A binder for this site on the ribosomal protein S18 acetylase RimI faces mixed chemistry: aromatic and aliphatic side chains lie among charged groups of both signs. Covering the oily surface can be favorable, but stripping water from a charge without supplying a partner is costly.

Target sequence: MVTYTVRETRAEDWRAYRDLRLDALRDPVAPIAFFEPLAEAMELPRADWENRSGSHGQKATFIGELPDGSWAGMVVVFTTEEGFAQIVGVYLAPGHRGTGLAEQLMRAAVEWAAGREVRLHVHENNKRAARFYERLGFRPTGASRPDPREPTLRAFELALRGPGPGPAQPGPGGSGRHRPAP

The starting minibinder has 66 residues, forming two helices and a short tail: SISYAEAQRRIVSLLSRAMREARKDYEKELKRLGGSDPEAIEKAKKDYREIINPLYIAMIKWWGLQ

In silico complex, binder last:
């Protein structure tokens, strides 16, 4: 049984953060999981990796750490200007898929959202990730955006509606069965 | 008229350029400081992070796929 410590990253984690992110961008899944160009990420200086790995109130990164201190996976979550939480950068290293780590990371990100709606995008060709997100309760919003590298393909928006943003509970009464007319 | 995919590419390109320019200014400031004033170096890092953080967050929002 593999045991992970799920924790938020800090600026001093910058080297491990860089290494895991570059591994993600090299992974065969990258064309349907990530947009950031590997070549550009490789040129970023230490200060940029410190910025990405550091915390502030608008953004957090969670990682799964092994007992030997190595990193098995990551997720990034941030607050949008619209006030919901957005998940990006979901990555599991090879050998750490199907172990429950992705679920632990997603739960940490959802907890960080503190009851806010949580959104993410999933590429139409990434069926495994889509099934995983739906199993966690994410449902299509009906919105999508084109893949900028292959615009005939789309990335679909999924949302998890938490307990609600307070007094005006958006609630389980959501109309996921019907798409709103434009 | 510009497609969403083209608008996305242009916005990411503008954000990337802004981040590269901020990085050049930061690196120039560090060279000017020369390492002899730790308080000034920390201020330069803080100022850089305050520019870079919102640009990076905007860029990951517009990447769509991260």
């Amino acid at each position: 049984m593999v045991t992970y410590t799920v924790r938020e990253t800090r600026a001093e984690d910058w080297r491990a953060y860089r290494d895991l992110r570059l591994d993600a961008l090299r992974d065969p899944v990258a064309p349907i999981a990530f947009f950031e160009p590997l070549a550009e990420a490789m040129e970023l200086p230490r200060a940029d990796w410190e910025n990405r790995s550091g915390s502030h109130g608008q953004k957090a990164t969670f990682i799964g750490e092994l007992p030997d201190g190595s990193w098995a996976g990551m997720v990034v979550v941030f607050t949008t200007e619209e006030g919901f939480a957005q998940i990006v950068g979901v990555y599991l290293a090879p050998g750490h898929r199907g172990t429950g780590l992705a679920e632990q990371l997603m739960r940490a990100a959802v907890e960080w959202a503190a009851g806010r709606e949580v959104r993410l995008h999933v590429h139409e060709n990434n069926k495994r990730a889509a099934r995983f997100y739906e199993r966690l309760g994410f449902r299509p919003t009906g919105a999508s955006r084109p893949d900028p590298r292959e615009p005939t393909l789309r990335a679909f928006e999924l949302a998890l509606r938490g307990p609600g943003p307070g007094p005006a509970q958006p609630g389980p009464g959501g109309s996921g069965r019907h798409r709103p007319a434009p | 008229s510009i497609s969403y995919a083209e608008a996305q590419r242009r916005i990411v390109s503008l954000l990337s350029r802004a981040m590269r320019e901020a990085r050049k200014d930061y690196e120039k400031e560090l060279k000017r400081l020369g390492g002899s004033d730790p308080e000034a170096i920390e201020k330069a890092k803080k100022d850089y992070r305050e520019i870079i953080n919102p640009l990076y967050i905007a860029m990951i929002k517009w990447w769509g796929l991260q």

All structures and outcomes here are computed predictions, with no experimental measurements behind them. Each trial modifies the baseline, meaning the best design so far.

Problem: Binder Arg23 touches target Pro45, binder Lys61 meets target Phe78, Glu82 and Arg145, and binder Gly64 grazes target His121 and Arg145. What does R23D+K61D+G64E do?

Solution: The modelled interface deteriorates sharply, and no reliable placement emerges. Three new carboxylates may be repelled by the site's acids, particularly where binder Lys61 had paired with target Glu82, but no substitution is isolated.

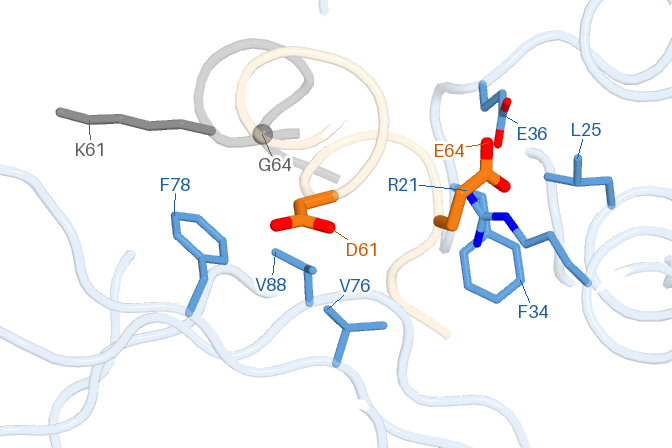
G64E and K61D are overlaid on the earlier pose near target Arg21, Glu36 and Phe78, with old side chains gray, new ones orange and target residues blue. The close-ups each come from a single predicted structure, whose polar contacts are dashed; the text follows the consensus of the predictions, so the two can differ.

Problem: In the binder's tail, Trp63 rests against target Phe35 and Glu36. How does W63Q fare?

Solution: It comes out ahead in the prediction and becomes the baseline. Binder Gln63 still touches target Phe35, whose backbone now hydrogen-bonds with that of binder Leu65. The smaller side chain may let the tail settle more favorably.

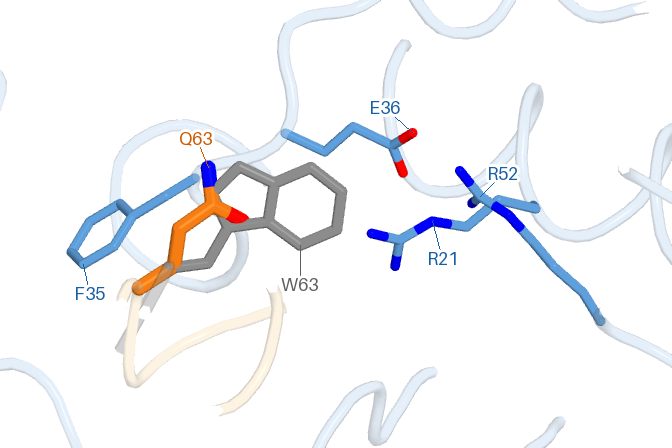
W63Q is shown beside target Phe35 and Glu36.

Problem: Binder Ile57 contacts target Gln58, Lys59 and Phe78. Binder Gly64 and Leu65 make backbone hydrogen bonds to target His121 and Phe35, respectively. What follows from I57L+G64P+L65E?

Solution: The modelled interface deteriorates. The binder shifts, both hydrogen bonds disappear, and its Glu65 only brushes the target, although the proline meets target Phe35. An unpartnered charge may contribute to the loss.

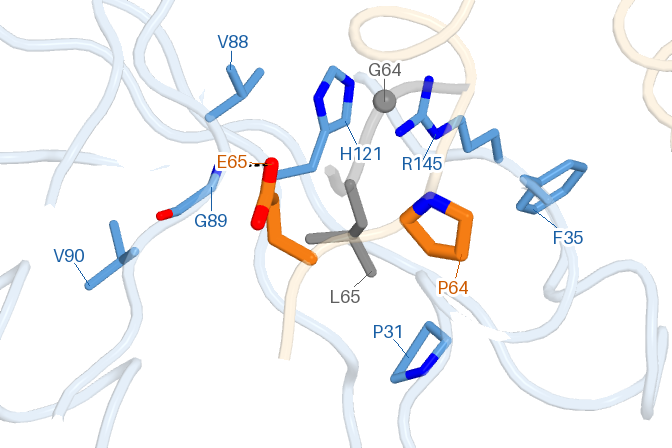
L65E and G64P appear with target Pro31, Phe35 and His121.

Problem: Ile60, on the binder's second helix, touches target Phe78. What is the effect of I60W?

Solution: It comes out behind in the prediction, even though the indole also reaches target Arg21, Val76, Val88 and Gly89. Accommodating it may cost contacts elsewhere: binder Lys45 loses its salt bridge to target Glu50, and binder Lys61 leaves target Phe78.

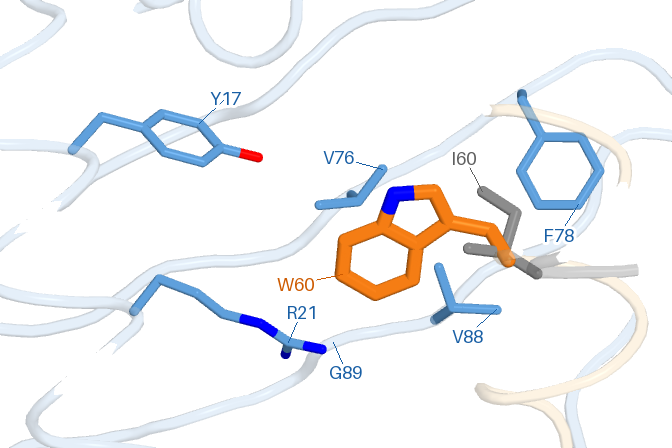
I60W is shown among target Val76, Phe78 and Val88.

Problem: Binder Arg23 touches target Pro45, binder Lys45 pairs with target Glu50, and binder Ile57 meets target Gln58, Lys59 and Phe78. How does R23E+K45N+I57L compare?

Solution: It comes out far behind in the prediction. The binder docks differently, with its Glu23 paired to target Arg145. Losing two positive charges near an acidic stretch plausibly undermines the original orientation.

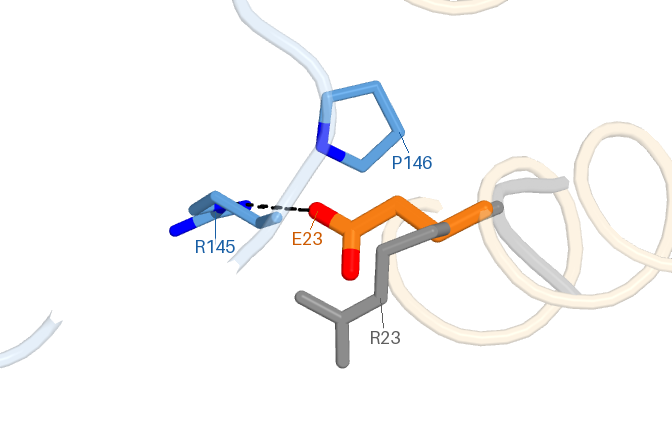
R23E appears near target Arg145 and Pro146, with the old binder overlaid on the new pose.

Problem: Binder Glu27 grazes target Pro45, binder Ile57 and Lys61 share target Phe78, and binder Gly64 hydrogen-bonds to target His121. The lysine also pairs with target Glu81 and Glu82. What does E27R+I57L+K61R+G64P bring?

Solution: The modelled interface improves, and all four substitutions enter the baseline. Binder Arg27 hydrogen-bonds to the backbone of target Glu43, while binder Arg61 keeps the bridge to target Glu82 and adds target Thr80. The proline lies against target Phe35, His121 and Arg145, and the leucine retains only target Lys59. Arginine's reach may help, though credit cannot be divided.

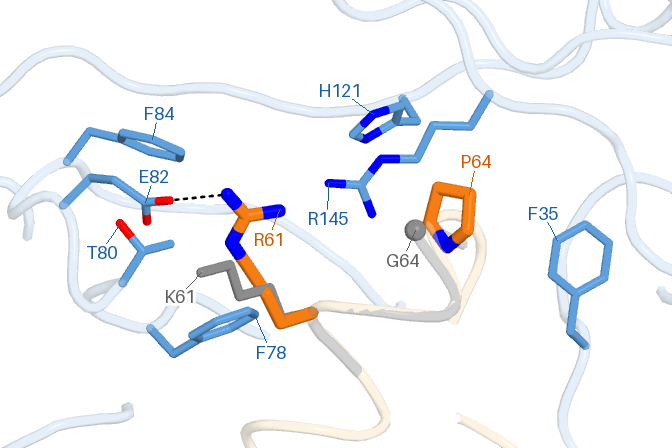
K61R and G64P are shown with target Phe35, Thr80, Glu82 and His121.

Problem: Binder Asn53 touches target Asn51, binder Ile60 touches target Phe78, and binder Leu65 contacts target Phe35, His121, His123 and Ala155. What happens with N53Q+I60W+L65E?

Solution: The combination comes out ahead in the prediction and is carried forward. In a shifted pose, binder Trp60 covers target Phe35, Val76, Phe78 and Val88. Binder Glu65 forms a salt bridge with target Arg21 and a hydrogen bond to the backbone of target Phe35, while binder Gln53 makes little contact. I60W and L65E each appeared in an earlier losing trial, so their value probably depends on their surroundings; here the glutamate finds a partner.

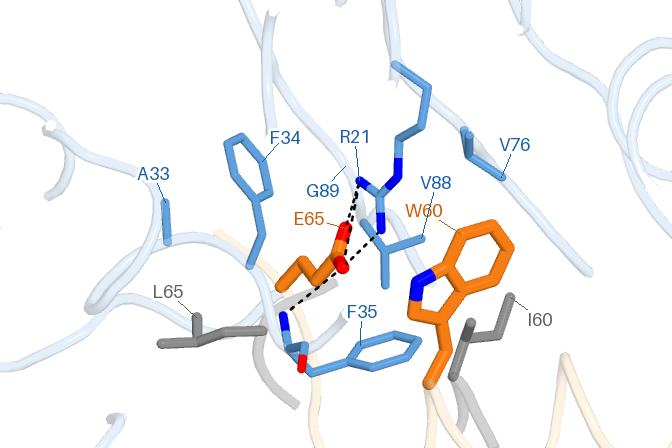
L65E and I60W appear among target Arg21, Phe35, Val76 and Val88.

Problem: Binder Ala5 touches target Pro146, binder Arg23 now pairs with target Asp48, and binder Gln66 shares a backbone hydrogen bond with target Ala33. Where does A5W+R23W+Q66V land?

Solution: It lands far behind in the prediction, without a dependable pose. Removing the salt bridge and adding two bulky rings are possible causes, but there are no new contacts to judge by.

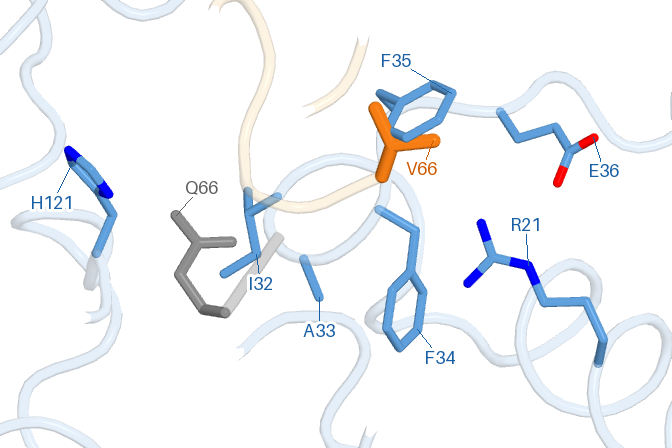
Q66V is overlaid on the earlier pose near target Ala33, Phe34 and Phe35.

Problem: Binder Leu57 touches target Phe78, and binder Trp62 skims target Arg145. Binder Arg61 and Glu65 pair with target Glu82 and Arg21, respectively. What results from L57I+R61F+W62N+E65L?

Solution: The modelled interface deteriorates greatly. The binder shifts, with its Phe61 against target Phe78 and its Leu65 against target His123. Both salt bridges vanish, and nonpolar contact apparently fails to compensate.

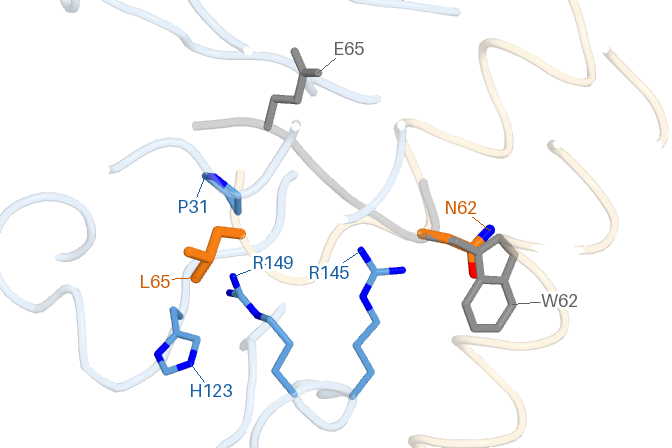
E65L and W62N appear near target His123 and Arg145, with the old binder overlaid on the new pose.

Problem: Met59, on the binder's second helix, leans on target Phe35. What does M59L change?

Solution: The prediction stays about level, so the baseline keeps methionine. Leucine makes no consistent target contact, suggesting that this interaction contributes little.

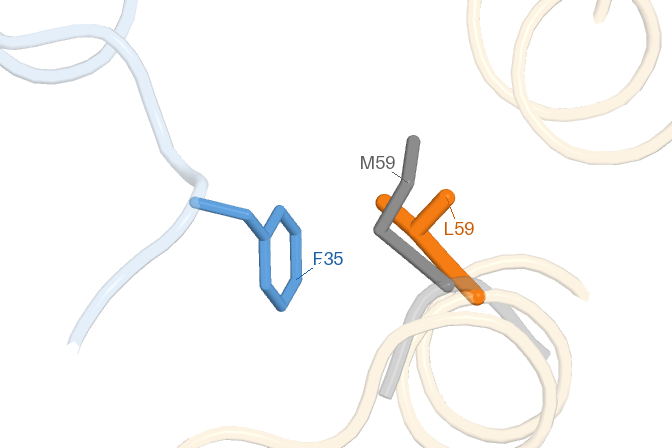
M59L is shown with target Phe35.

Problem: Binder Tyr4, Tyr48 and Gln66 hydrogen-bond to target Arg145, Asp48 and Ala33, respectively. How does Y4W+Y48T+Q66Y perform?

Solution: It comes out far behind in the prediction. Binder Trp4 stays against target Arg145 without the hydrogen bond, binder Tyr66 keeps its backbone bond, and binder Thr48 loses steady contact. Threonine may be too short to replace tyrosine, though its share of the loss is unknown.

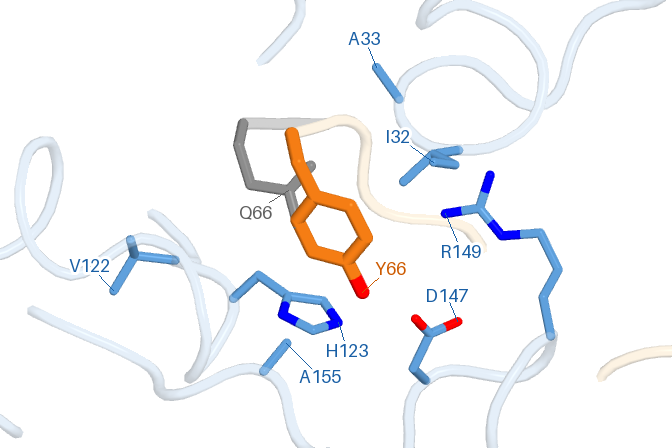
Q66Y appears with target Ala33, His123 and Ala155.

Problem: Binder Tyr56 touches target Phe35 and hydrogen-bonds to target Arg52. What comes of Y56H?

Solution: The modelled interface holds roughly steady, and the baseline stands. Histidine still lies against target Arg52 without the hydrogen bond, so a smaller ring seems sufficient.

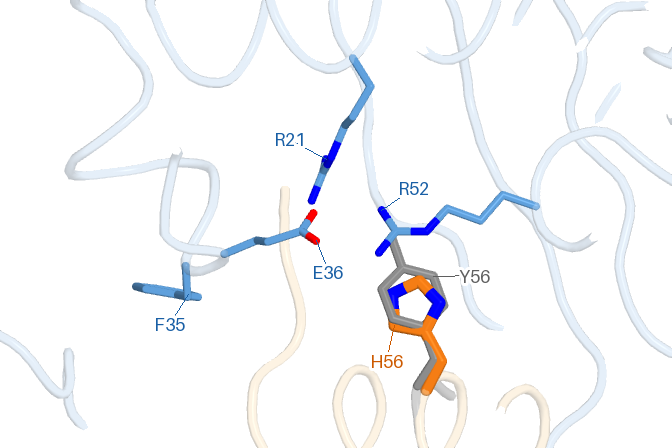
Y56H is shown near target Phe35 and Arg52.

Problem: Tyr4, on the binder's first helix, rests on target Arg145 and Pro146 and hydrogen-bonds to the arginine. How does Y4F compare?

Solution: The two are about even in the prediction, and tyrosine stays. Phenylalanine preserves both packing contacts, implying that the hydroxyl is dispensable.

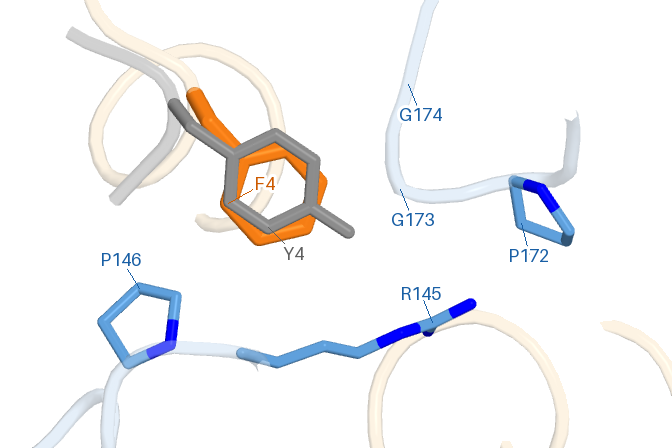
Y4F appears beside target Arg145 and Pro146.

Problem: Binder Gln8 touches target Pro148, while binder Arg27 and Gln66 hydrogen-bond to the target backbone at Glu43 and Ala33. What does Q8W+R27D+Q66R do?

Solution: The modelled interface deteriorates severely, leaving the binder's position uncertain. Repulsion between the aspartate and target Glu43 is conceivable, but no contacts are available to settle the cause.

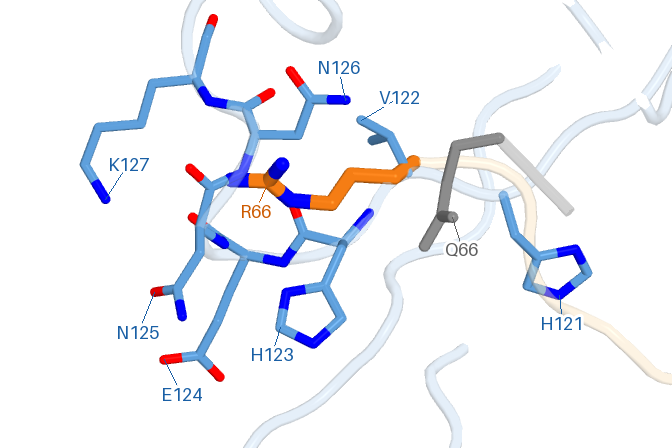
Q66R is overlaid on the earlier pose near target His121, His123 and Glu124.

Problem: Binder Arg49 touches target Asn51 and His56, while binder Arg61, Glu65 and Gln66 engage target Glu82, Arg21 and Ala33, respectively. What follows from R49Y+R61F+E65W+Q66T?

Solution: The variant comes out far behind in the prediction. The pose shifts, bringing binder Trp65 against target His121 and Pro148, while binder Thr66 hydrogen-bonds to target His121 and Tyr133. These gains probably cannot offset losing the salt bridges from binder positions 23, 61 and 65.

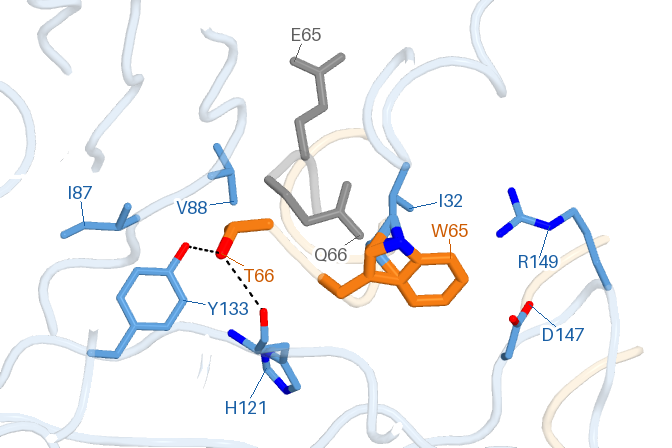
E65W and Q66T appear near target His121, Tyr133 and Asp147, with the old binder overlaid on the new pose.

The best design overall carries E27R+N53Q+I57L+I60W+K61R+W63Q+G64P+L65E. It comes out far ahead of the start in the prediction, with a confidently modelled interface.

Final sequence: SISYAEAQRRIVSLLSRAMREARKDYRKELKRLGGSDPEAIEKAKKDYREIIQPLYLAMWRWQPEQ

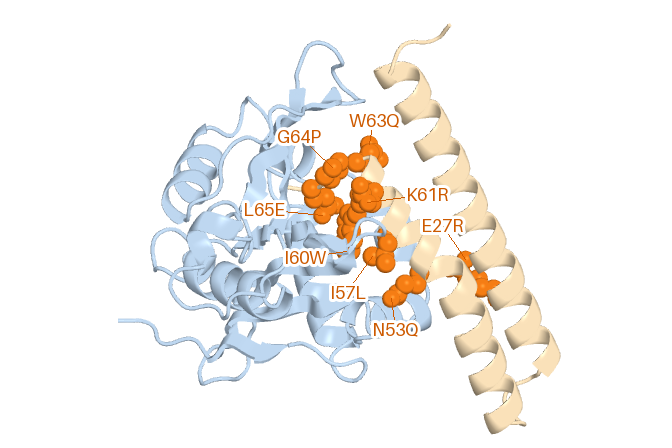
The final complex shows the target in pale blue and the binder in pale orange, with side chains that differ from the start as orange spheres.

The predictions favor a nonpolar center flanked by matched charges. Binder Leu57 and Trp60 cover the patch around target Phe78, although tryptophan is favored only alongside other substitutions. Positive binder side chains at 20, 23, 45 and 61 meet target Glu40, Asp48, Glu50 and Glu82, supported by hydrogen bonds from binder Arg27 and Tyr48. In the binder's tail, the favored arrangement is glutamine over tryptophan at 63, proline at 64, and a glutamate at 65 that reaches target Arg21. Among the retained substitutions, only W63Q shows a benefit by itself.

The binder's Tyr4 and Tyr56 tolerate the smaller rings tried, and its Met59 tolerates leucine. The predictions disfavor combinations that put acids opposite the target's acidic patches or trade salt bridges for hydrophobic bulk, even when new contacts appear.